The target is a putative 3-methyladenine DNA glycosylase.

Target sequence: MSPDPAPLPRSFFDRDPVEVAPELLGAHLRVDDVVVRLTEVEAYRGQGEDPGSHSYRGRTPRVESMWGPPGHLYLYFTYGMHWCANLVCWPPGRSGAVLLRAGEVIRGHDLVAARRAAVRPRDWTRGPARLTKALALDSSDDGSDALGSGRVAVSKREALPPSLIRSGPRVGVSGPGGDAVAYPWRFWVDGEPSVSAYRPGRRGRLAPDPAPRHEGSDPR

Starting minibinder sequence: GKRYILTDDEFEALEEDQGDLKSLVDYYAEKAGNPKVGKKLKKMVDDFFDKLLDDDKFLQEQYHKSGSFEQAVENFLASIASLMKKYFM

In silico complex, binder last:
């Protein structure tokens, strides 16, 4: 096994997430002893720019990390014990991020097999919440630096040939942010079995603002 | 009561859980040599999750019965786990 490559530079993330996202394909994401090669990502811009973004309507405590320094993690909760992980883009005070949707486990297979017991290996990391389960990412990782010397490091191997990079509408985004022409901001590696299935957004729903939570059920 | 609307993120996470639970059923059904019961349990999984995702009336019933869709999912998981213990262990 080769030595771990150096993390990507901060400047890689200090720009438009729509530019960053396709260049993250094939990158290695290490969390402790597990390494995943990224095969599917999505770009989300921010306030007033992207109706599919959690930050479209502004800066709130829930999305605070998305407005933070480039190359830091933004994790958001969905339900139960499910989290989705993003790498923050642009300088602090401008929201944008790349959602990590899928990858292939290239190191730490036994650990992932234990975490994802009885799940087929092709499905271990085939979807954003599946990916965080395999990597054991949770709320304690929100806001952490993925370019430092901590447990999370993102590094780049060789650039992928452009012919392997596909783009299209984002998976399951309701409302205008799911439009295939205006927001073709899902990027994936052609032919990779870990890439999740496309599903359109549900008819009649606008931008993915989370449902109101009952008091005391979500301390985040 | 109030109507609950699944967010896009909740919908996708539930679809992932549906797939993972079916894989778990297949894994233990194979180990037990009992693929017929495995097929029946997977149908139960699909029936529950497909309705939760696609049938608004069912979603509202589960929400109001259990207090949250999350509790409804947990209750269903407990029932599947019980059946897997009975037939695969």
């Amino acid at each position: 096994m080769s030595p771990d490559p150096a993390p990507l530079p901060r400047s890689f993330f200090d720009r438009d997430p729509v530019e960053v996202a396709p260049e993250l394909l094939g990158a290695h994401l290490r969390v402790d002893d597990v390494v995943v090669r990224l095969t599917e990502v999505e770009a989300y811009r921010g306030q007033g720019e992207d109706p599919g973004s959690h930050s479209y309507r502004g800066r709130t405590p829930r999305v605070e990390s998305m407005w933070g320094p480039p190359g830091h993690l933004y994790l958001y909760f969905t339900y139960g014990m499910h989290w989705c992980a993003n790498l923050v883009c642009w300088p602090p005070g401008r929201s944008g991020a790349v959602l990590l949707r899928a990858g292939e486990v290239i190191r730490g297979h036994d650990l992932v097999a234990a975490r994802r017991a009885a799940v087929r290996p092709r499905d271990w990391t085939r979807g954003p919440a599946r990916l965080t389960k395999a990597l054991a990412l949770d709320s304690s990782d929100d806001g952490s630096d993925a370019l430092g010397s901590g447990r999370v490091a993102v590094s780049k191997r060789e650039a992928l040939p452009p012919s392997l990079i596909r783009s299209g509408p984002r998976v399951g985004v309701s409302g205008p942010g799911g439009d295939a022409v205006a927001y073709p901001w899902r990027f994936w590696v052609d032919g990779e079995p870990s890439v999740s299935a496309y599903r359109p957004g549900r008819r009649g729903r606008l931008a993915p603002d989370p449902a109101p939570r009952h008091e005391g059920s979500d301390p985040r | 009561g109030k109507r609950y609307i699944l967010t896009d993120d909740e919908f996708e996470a539930l679809e992932e859980d549906q797939g993972d639970l079916k894989s778990l059923v297949d894994y233990y059904a194979e180990k037990a040599g009992n693929p017929k019961v495995g097929k029946k349990l997977k149908k139960m999984v699909d029936d529950f999750f497909d309705k939760l995702l696609d049938d608004d009336k069912f979603l509202q019933e589960q929400y109001h019965k259990s207090g949250s869709f999350e509790q409804a999912v947990e209750n269903f998981l407990a029932s599947i786990a019980s059946l897997m213990k009975k037939y695969f262990m």

All structures and binding outcomes described here were predicted computationally, and none was measured in an experiment.

The first candidate combined Y4L, D8T and D9R. In the binder, Tyr4 had no steady target contact. Asp8 lay against the target's Gly172–Ser174 loop, hydrogen bonding to Ser174 and forming a salt bridge with Arg202, while Asp9 hydrogen bonded to target His54 and Tyr76. The candidate scored far below the parent sequence. The binder shifted, and Thr8 reached only Gly172. Arg9 paired with target Glu42 but came near the like charge of Arg101. Either the lost Ser174 bonds or this repulsion could have contributed.

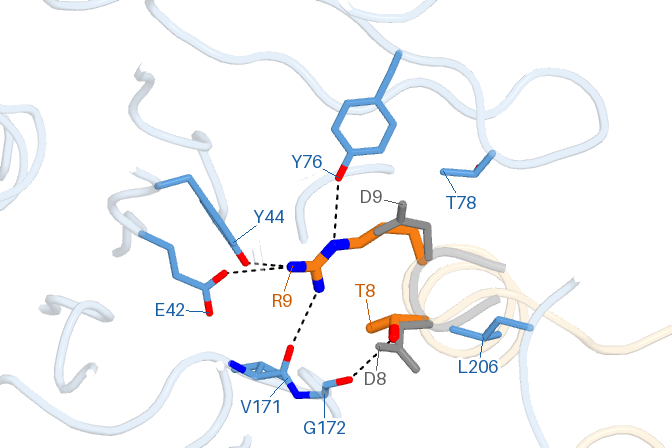
D9R and D8T, with old side chains in gray, new ones in orange, and target residues including Glu42, Tyr76 and Gly172 in blue. These views use one predicted model apiece and draw its polar contacts as dashes; the description keeps to bonds found in a majority of the models.

D8I alone replaced the binder's Ser174-bonding aspartate with a branched hydrocarbon. It scored far below the parent sequence, and the binder could not be placed with confidence. Isoleucine's side chain cannot accept hydrogen bonds, so the mutation probably removed an anchor.

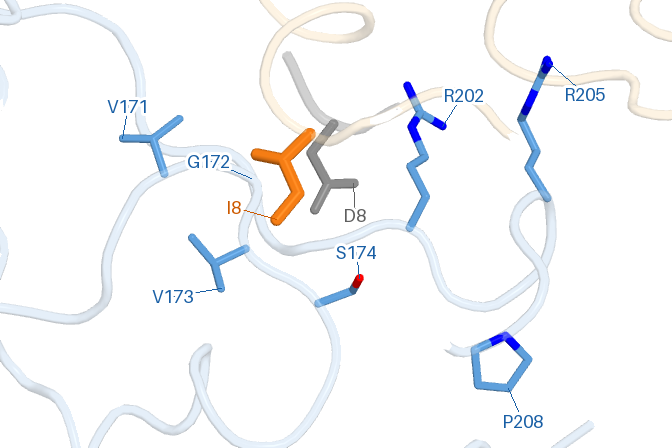
D8I beside target Gly172, Val173, Ser174 and Arg202.

E16D shortened binder Glu16, which had hydrogen bonded to the backbone of target Ala129 and Arg130. This candidate scored below the parent sequence. Asp16 formed a salt bridge with Arg130, but the backbone bonds disappeared and the binder moved. Glutamate's extra length seemed necessary to bring the carboxylate to the start of that target helix.

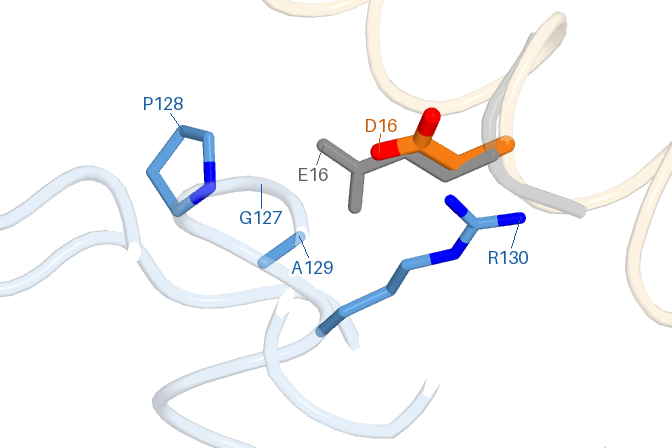
E16D with target Gly127, Pro128, Ala129 and Arg130.

L6F and D8P changed binder Leu6, whose backbone hydrogen bonded to target Arg202, and Asp8, the partner of target Ser174. The pair scored far below the parent sequence. In a shifted pose, Phe6 had no steady contact and Pro8 touched only target Gly172. Losing the Ser174 bonds was again a likely cause, though Phe6 may have played a part.

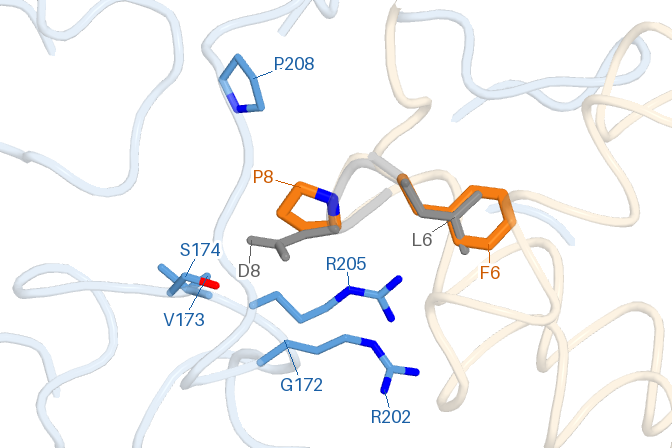
D8P and L6F near target Gly172, Ser174, Arg202 and Arg205.

E15L removed the charge from binder Glu15, which rested against target Arg199 and formed a salt bridge with it. The result was about level with the parent sequence, which was retained. Leu15 still lay against Arg199, suggesting that the salt bridge added little or that nonpolar contact could replace it.

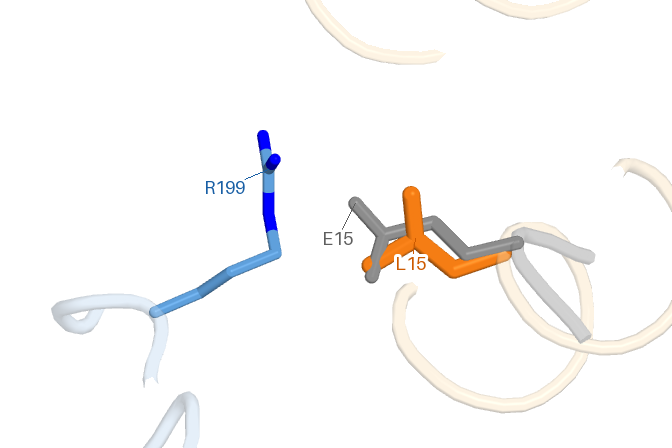
E15L next to target Arg199.

F69Y added a hydroxyl to binder Phe69, a helix 4 residue in contact with target Tyr79. It scored far below the parent sequence. Tyr69 kept that contact, while binder Asp8 lost its salt bridge to target Arg202. The hydroxyl may have been poorly accommodated, but the contacts did not explain so large a drop.

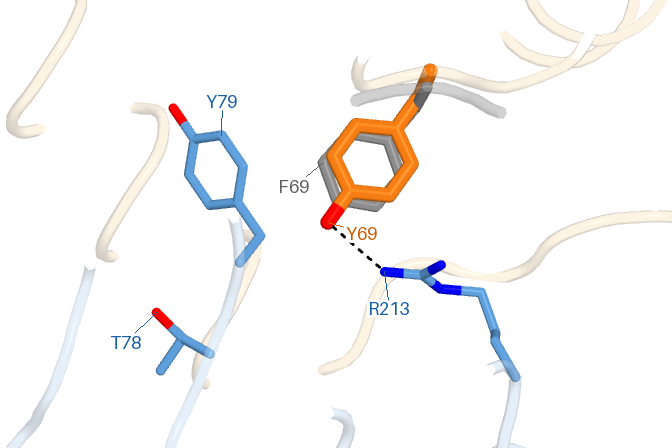
F69Y with target Thr78, Tyr79 and Arg213.

D9A, M44I and F69I came together. Binder Asp9 had hydrogen bonded to target His54 and Tyr76, Met44 had no steady target contact, and Phe69 leaned on target Tyr79. This candidate scored about the same as the parent sequence and was not kept. Ala9 sat against Tyr76 and Thr78 without hydrogen bonds. Ile69 only grazed Tyr79, which binder Val73 now touched. Asp9's bonds and Phe69's ring thus appeared dispensable, although the mutations could have offset one another.

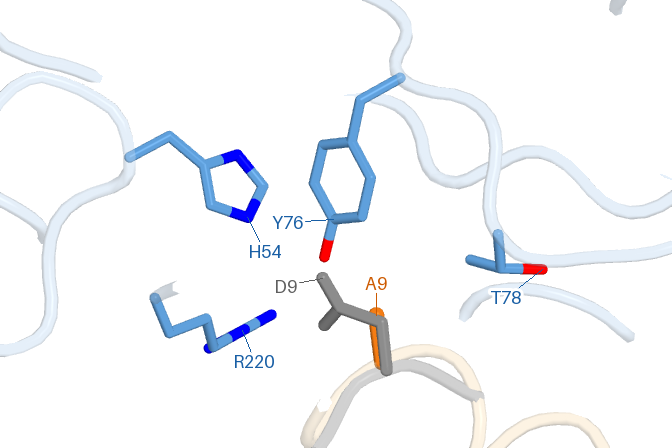
D9A beside target His54, Tyr76 and Thr78.

E16W put a large aromatic group where binder Glu16 met the backbone of target Ala129 and Arg130. The score fell far below that of the parent sequence, and no reliable binding pose emerged. Tryptophan lacks the carboxylate and was probably too bulky. Together with E16D, this suggested that both reach and chemistry mattered here.

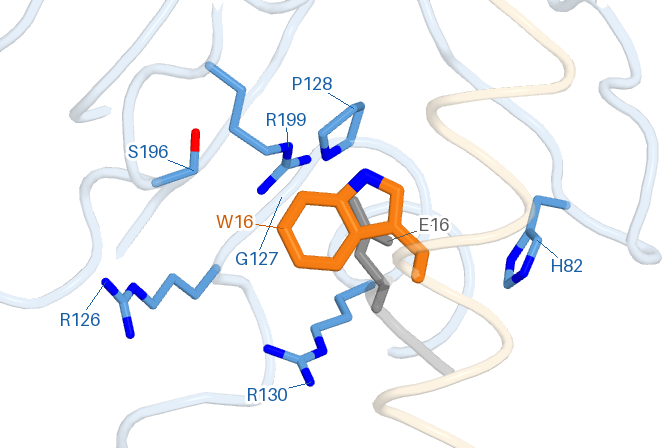
E16W among target Gly127, Pro128 and Arg130.

E15D shortened the binder glutamate that paired with target Arg199. It scored on a par with the parent sequence, so Glu15 stayed. Asp15 preserved the salt bridge but no longer lay along the arginine. Since leucine had done the reverse with a similar outcome, this position appeared tolerant.

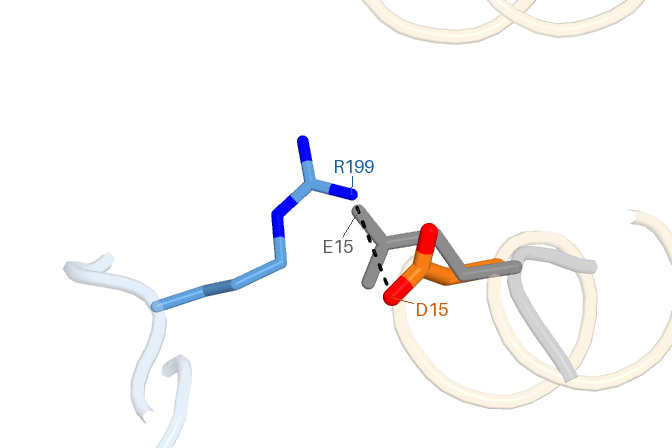
E15D next to target Arg199.

F11M and E74L altered binder Phe11, which rested on target Arg202, and Glu74, which had no steady target contact. The candidate scored above the parent sequence, and both mutations were carried forward. Met11 still touched Arg202, and Leu74 had no steady partner. Binder Leu6 and Asp8 actually lost their polar links to Arg202. The contacts did not account for the gain, and neither mutation could be credited alone.

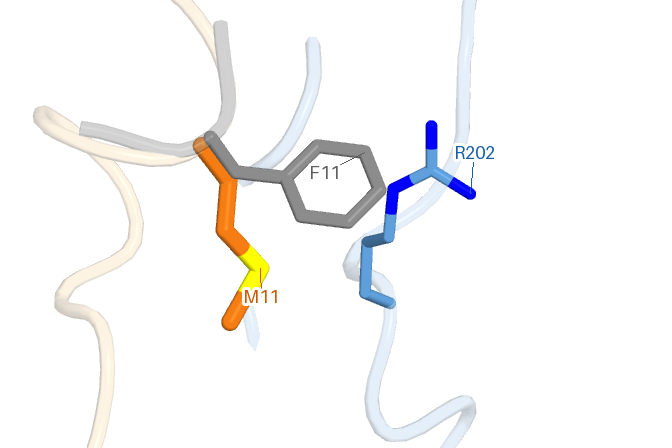
F11M against target Arg202.

E12P replaced binder Glu12, which formed a salt bridge with target Arg101 and touched Pro128. It scored far below the new parent sequence. Pro12 made no steady target contact, and the binder shifted. Besides removing the charge pair, proline may have distorted helix 1, since it has no backbone NH for a helical hydrogen bond.

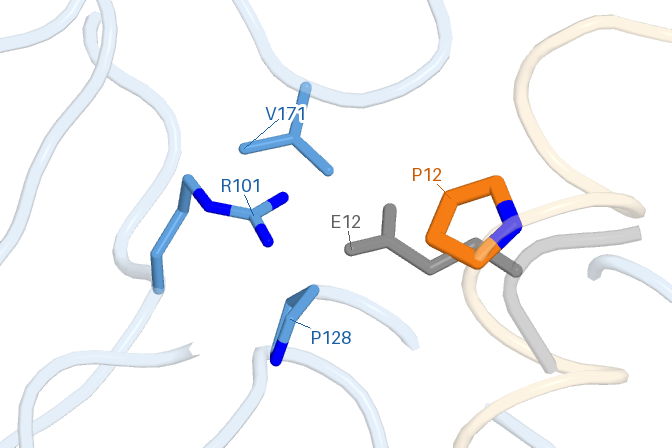
E12P with target Arg101, Pro128 and Val171.

D8A and F69V trimmed two binder residues: Asp8, which touched target Val173 and hydrogen bonded to Ser174, and Phe69, which met target Tyr79. Together they scored far below the parent sequence. Ala8 merely brushed target Gly172, and Val69 lost steady contact, although binder Val73 reached Tyr79. The earlier position 8 results pointed to the missing aspartate, without clearing Val69.

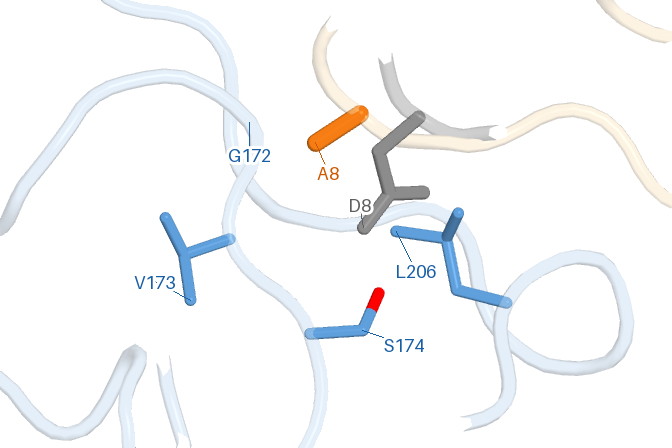
D8A beside target Gly172, Val173 and Ser174.

L24Q placed an amide at binder Leu24, a helix 1 residue that had only skimmed target Ala118. This mutation scored above the parent sequence and was kept. In an adjusted pose, Gln24 hydrogen bonded to the backbone of target Ala117, and both it and binder Tyr28 settled against Ala118. Glutamine probably helped by offering the loop backbone a polar partner, which leucine could not do.

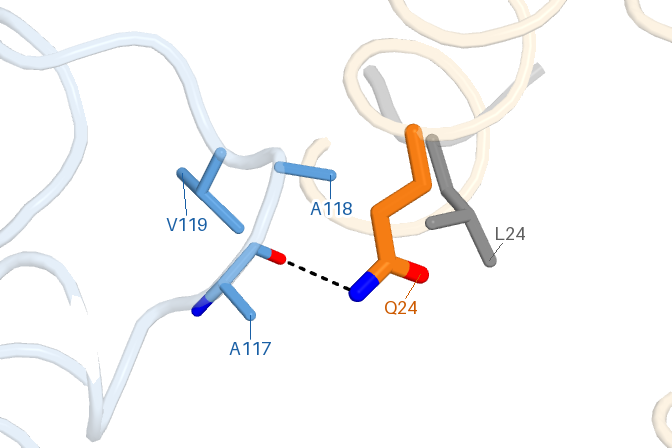
L24Q alongside target Ala117, Ala118 and Val119.

D8Q, L14F and G19S all lay in binder helix 1. Asp8 had held target Ser174, Leu14 rested on target Tyr79, and Gly19 lightly touched target Arg130. The combination scored far below the parent sequence. Gln8 hydrogen bonded to target Tyr44 and the Val173 backbone instead of Ser174, Phe14 stayed on Tyr79, and Ser19 made only glancing contacts. The binder moved, and its Glu16 lost the bond to target Ala129. A longer, neutral group seemed a poor substitute for Asp8, though its effect was not isolated.

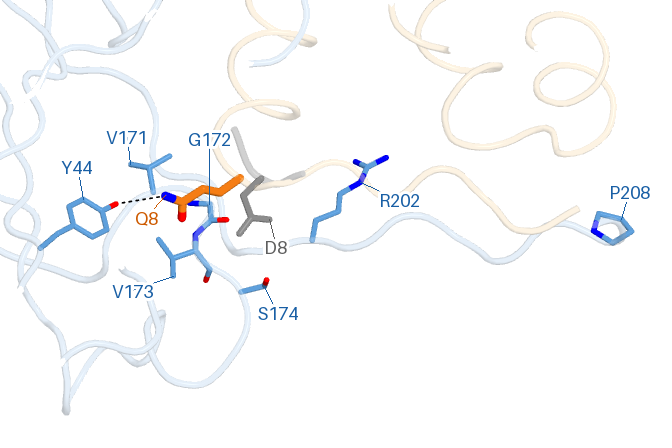
D8Q near target Tyr44, Gly172, Val173 and Ser174.

M11R introduced a positive charge where binder Met11 lay against target Arg202. It scored roughly even with the parent sequence and was not adopted. Arg11 kept the contact despite the like charges, while binder Glu15 and Asp54 lost the salt bridges they had by then formed with Arg202. Charge pairing with this loop arginine apparently counted for little.

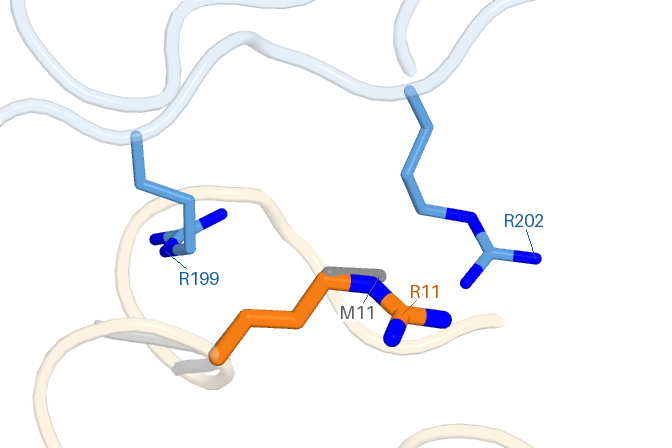
M11R with target Arg199 and Arg202.

E10D, F69I and E70A changed the binder around target Tyr79. Glu10 had only grazed it, Phe69 and Glu70 both lay against it, and Glu70 also hydrogen bonded to the backbone of target Gly80. The candidate scored above the parent sequence and replaced it. The pose shifted, with Asp10 touching Tyr79 and hydrogen bonding to its backbone. Binder Ile69 and Val73 met Tyr79, and Ala70 sat against Gly80. The smaller side chains may have allowed a closer fit around this loop, but their separate contributions were unresolved.

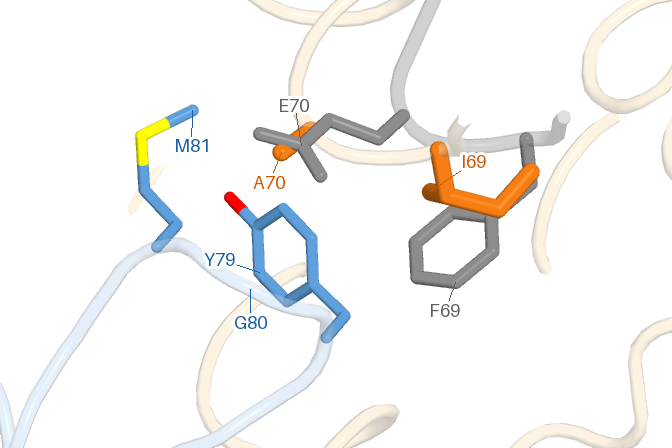
E70A and F69I beside target Tyr79, Gly80 and Met81.

That candidate was the best overall. It carried E10D, F11M, L24Q, F69I, E70A and E74L, had a confidently predicted interface, and scored far above the starting sequence.

Final sequence: GKRYILTDDDMEALEEDQGDLKSQVDYYAEKAGNPKVGKKLKKMVDDFFDKLLDDDKFLQEQYHKSGSIAQAVLNFLASIASLMKKYFM

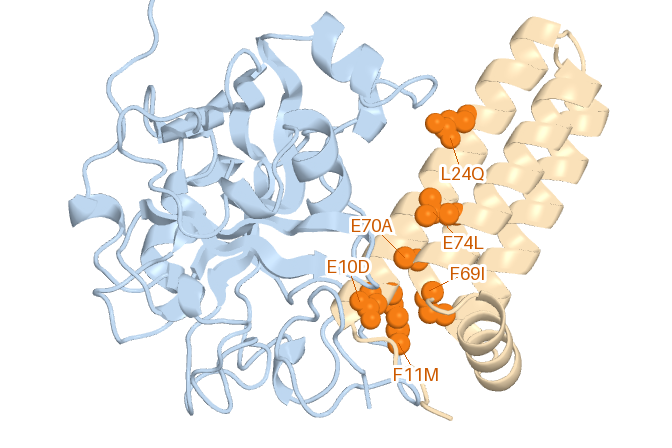
The whole final complex, with the target in pale blue, the binder in pale orange, and side chains that differ from the start as orange spheres.

The predictions favored an acidic binder helix 1 with precisely placed carboxylates. Position 8 called for aspartate, bonded to the side chain and backbone of target Ser174, and position 16 for glutamate, long enough to reach the backbone of target Ala129 and Arg130. Glu12, opposite target Arg101, was also worth keeping, although only proline was tried there. Binder Asp17 and Asp20 paired with basic target residues but were never varied.

Further along that helix, the predictions preferred glutamine to leucine at position 24, facing the backbone of target Ala117. Around target Tyr79, Gly80 and Met81, they favored binder Asp10 together with a nonpolar patch of Ile69, Ala70, Val73 and Leu74, supported as a group rather than individually. Binder positions 11 and 15 accepted varied side chains.

For predicted binding, the changes to avoid were replacing binder Asp8 or Glu16, putting proline at position 12 or tyrosine at position 69, and possibly placing arginine at position 9, close to target Arg101.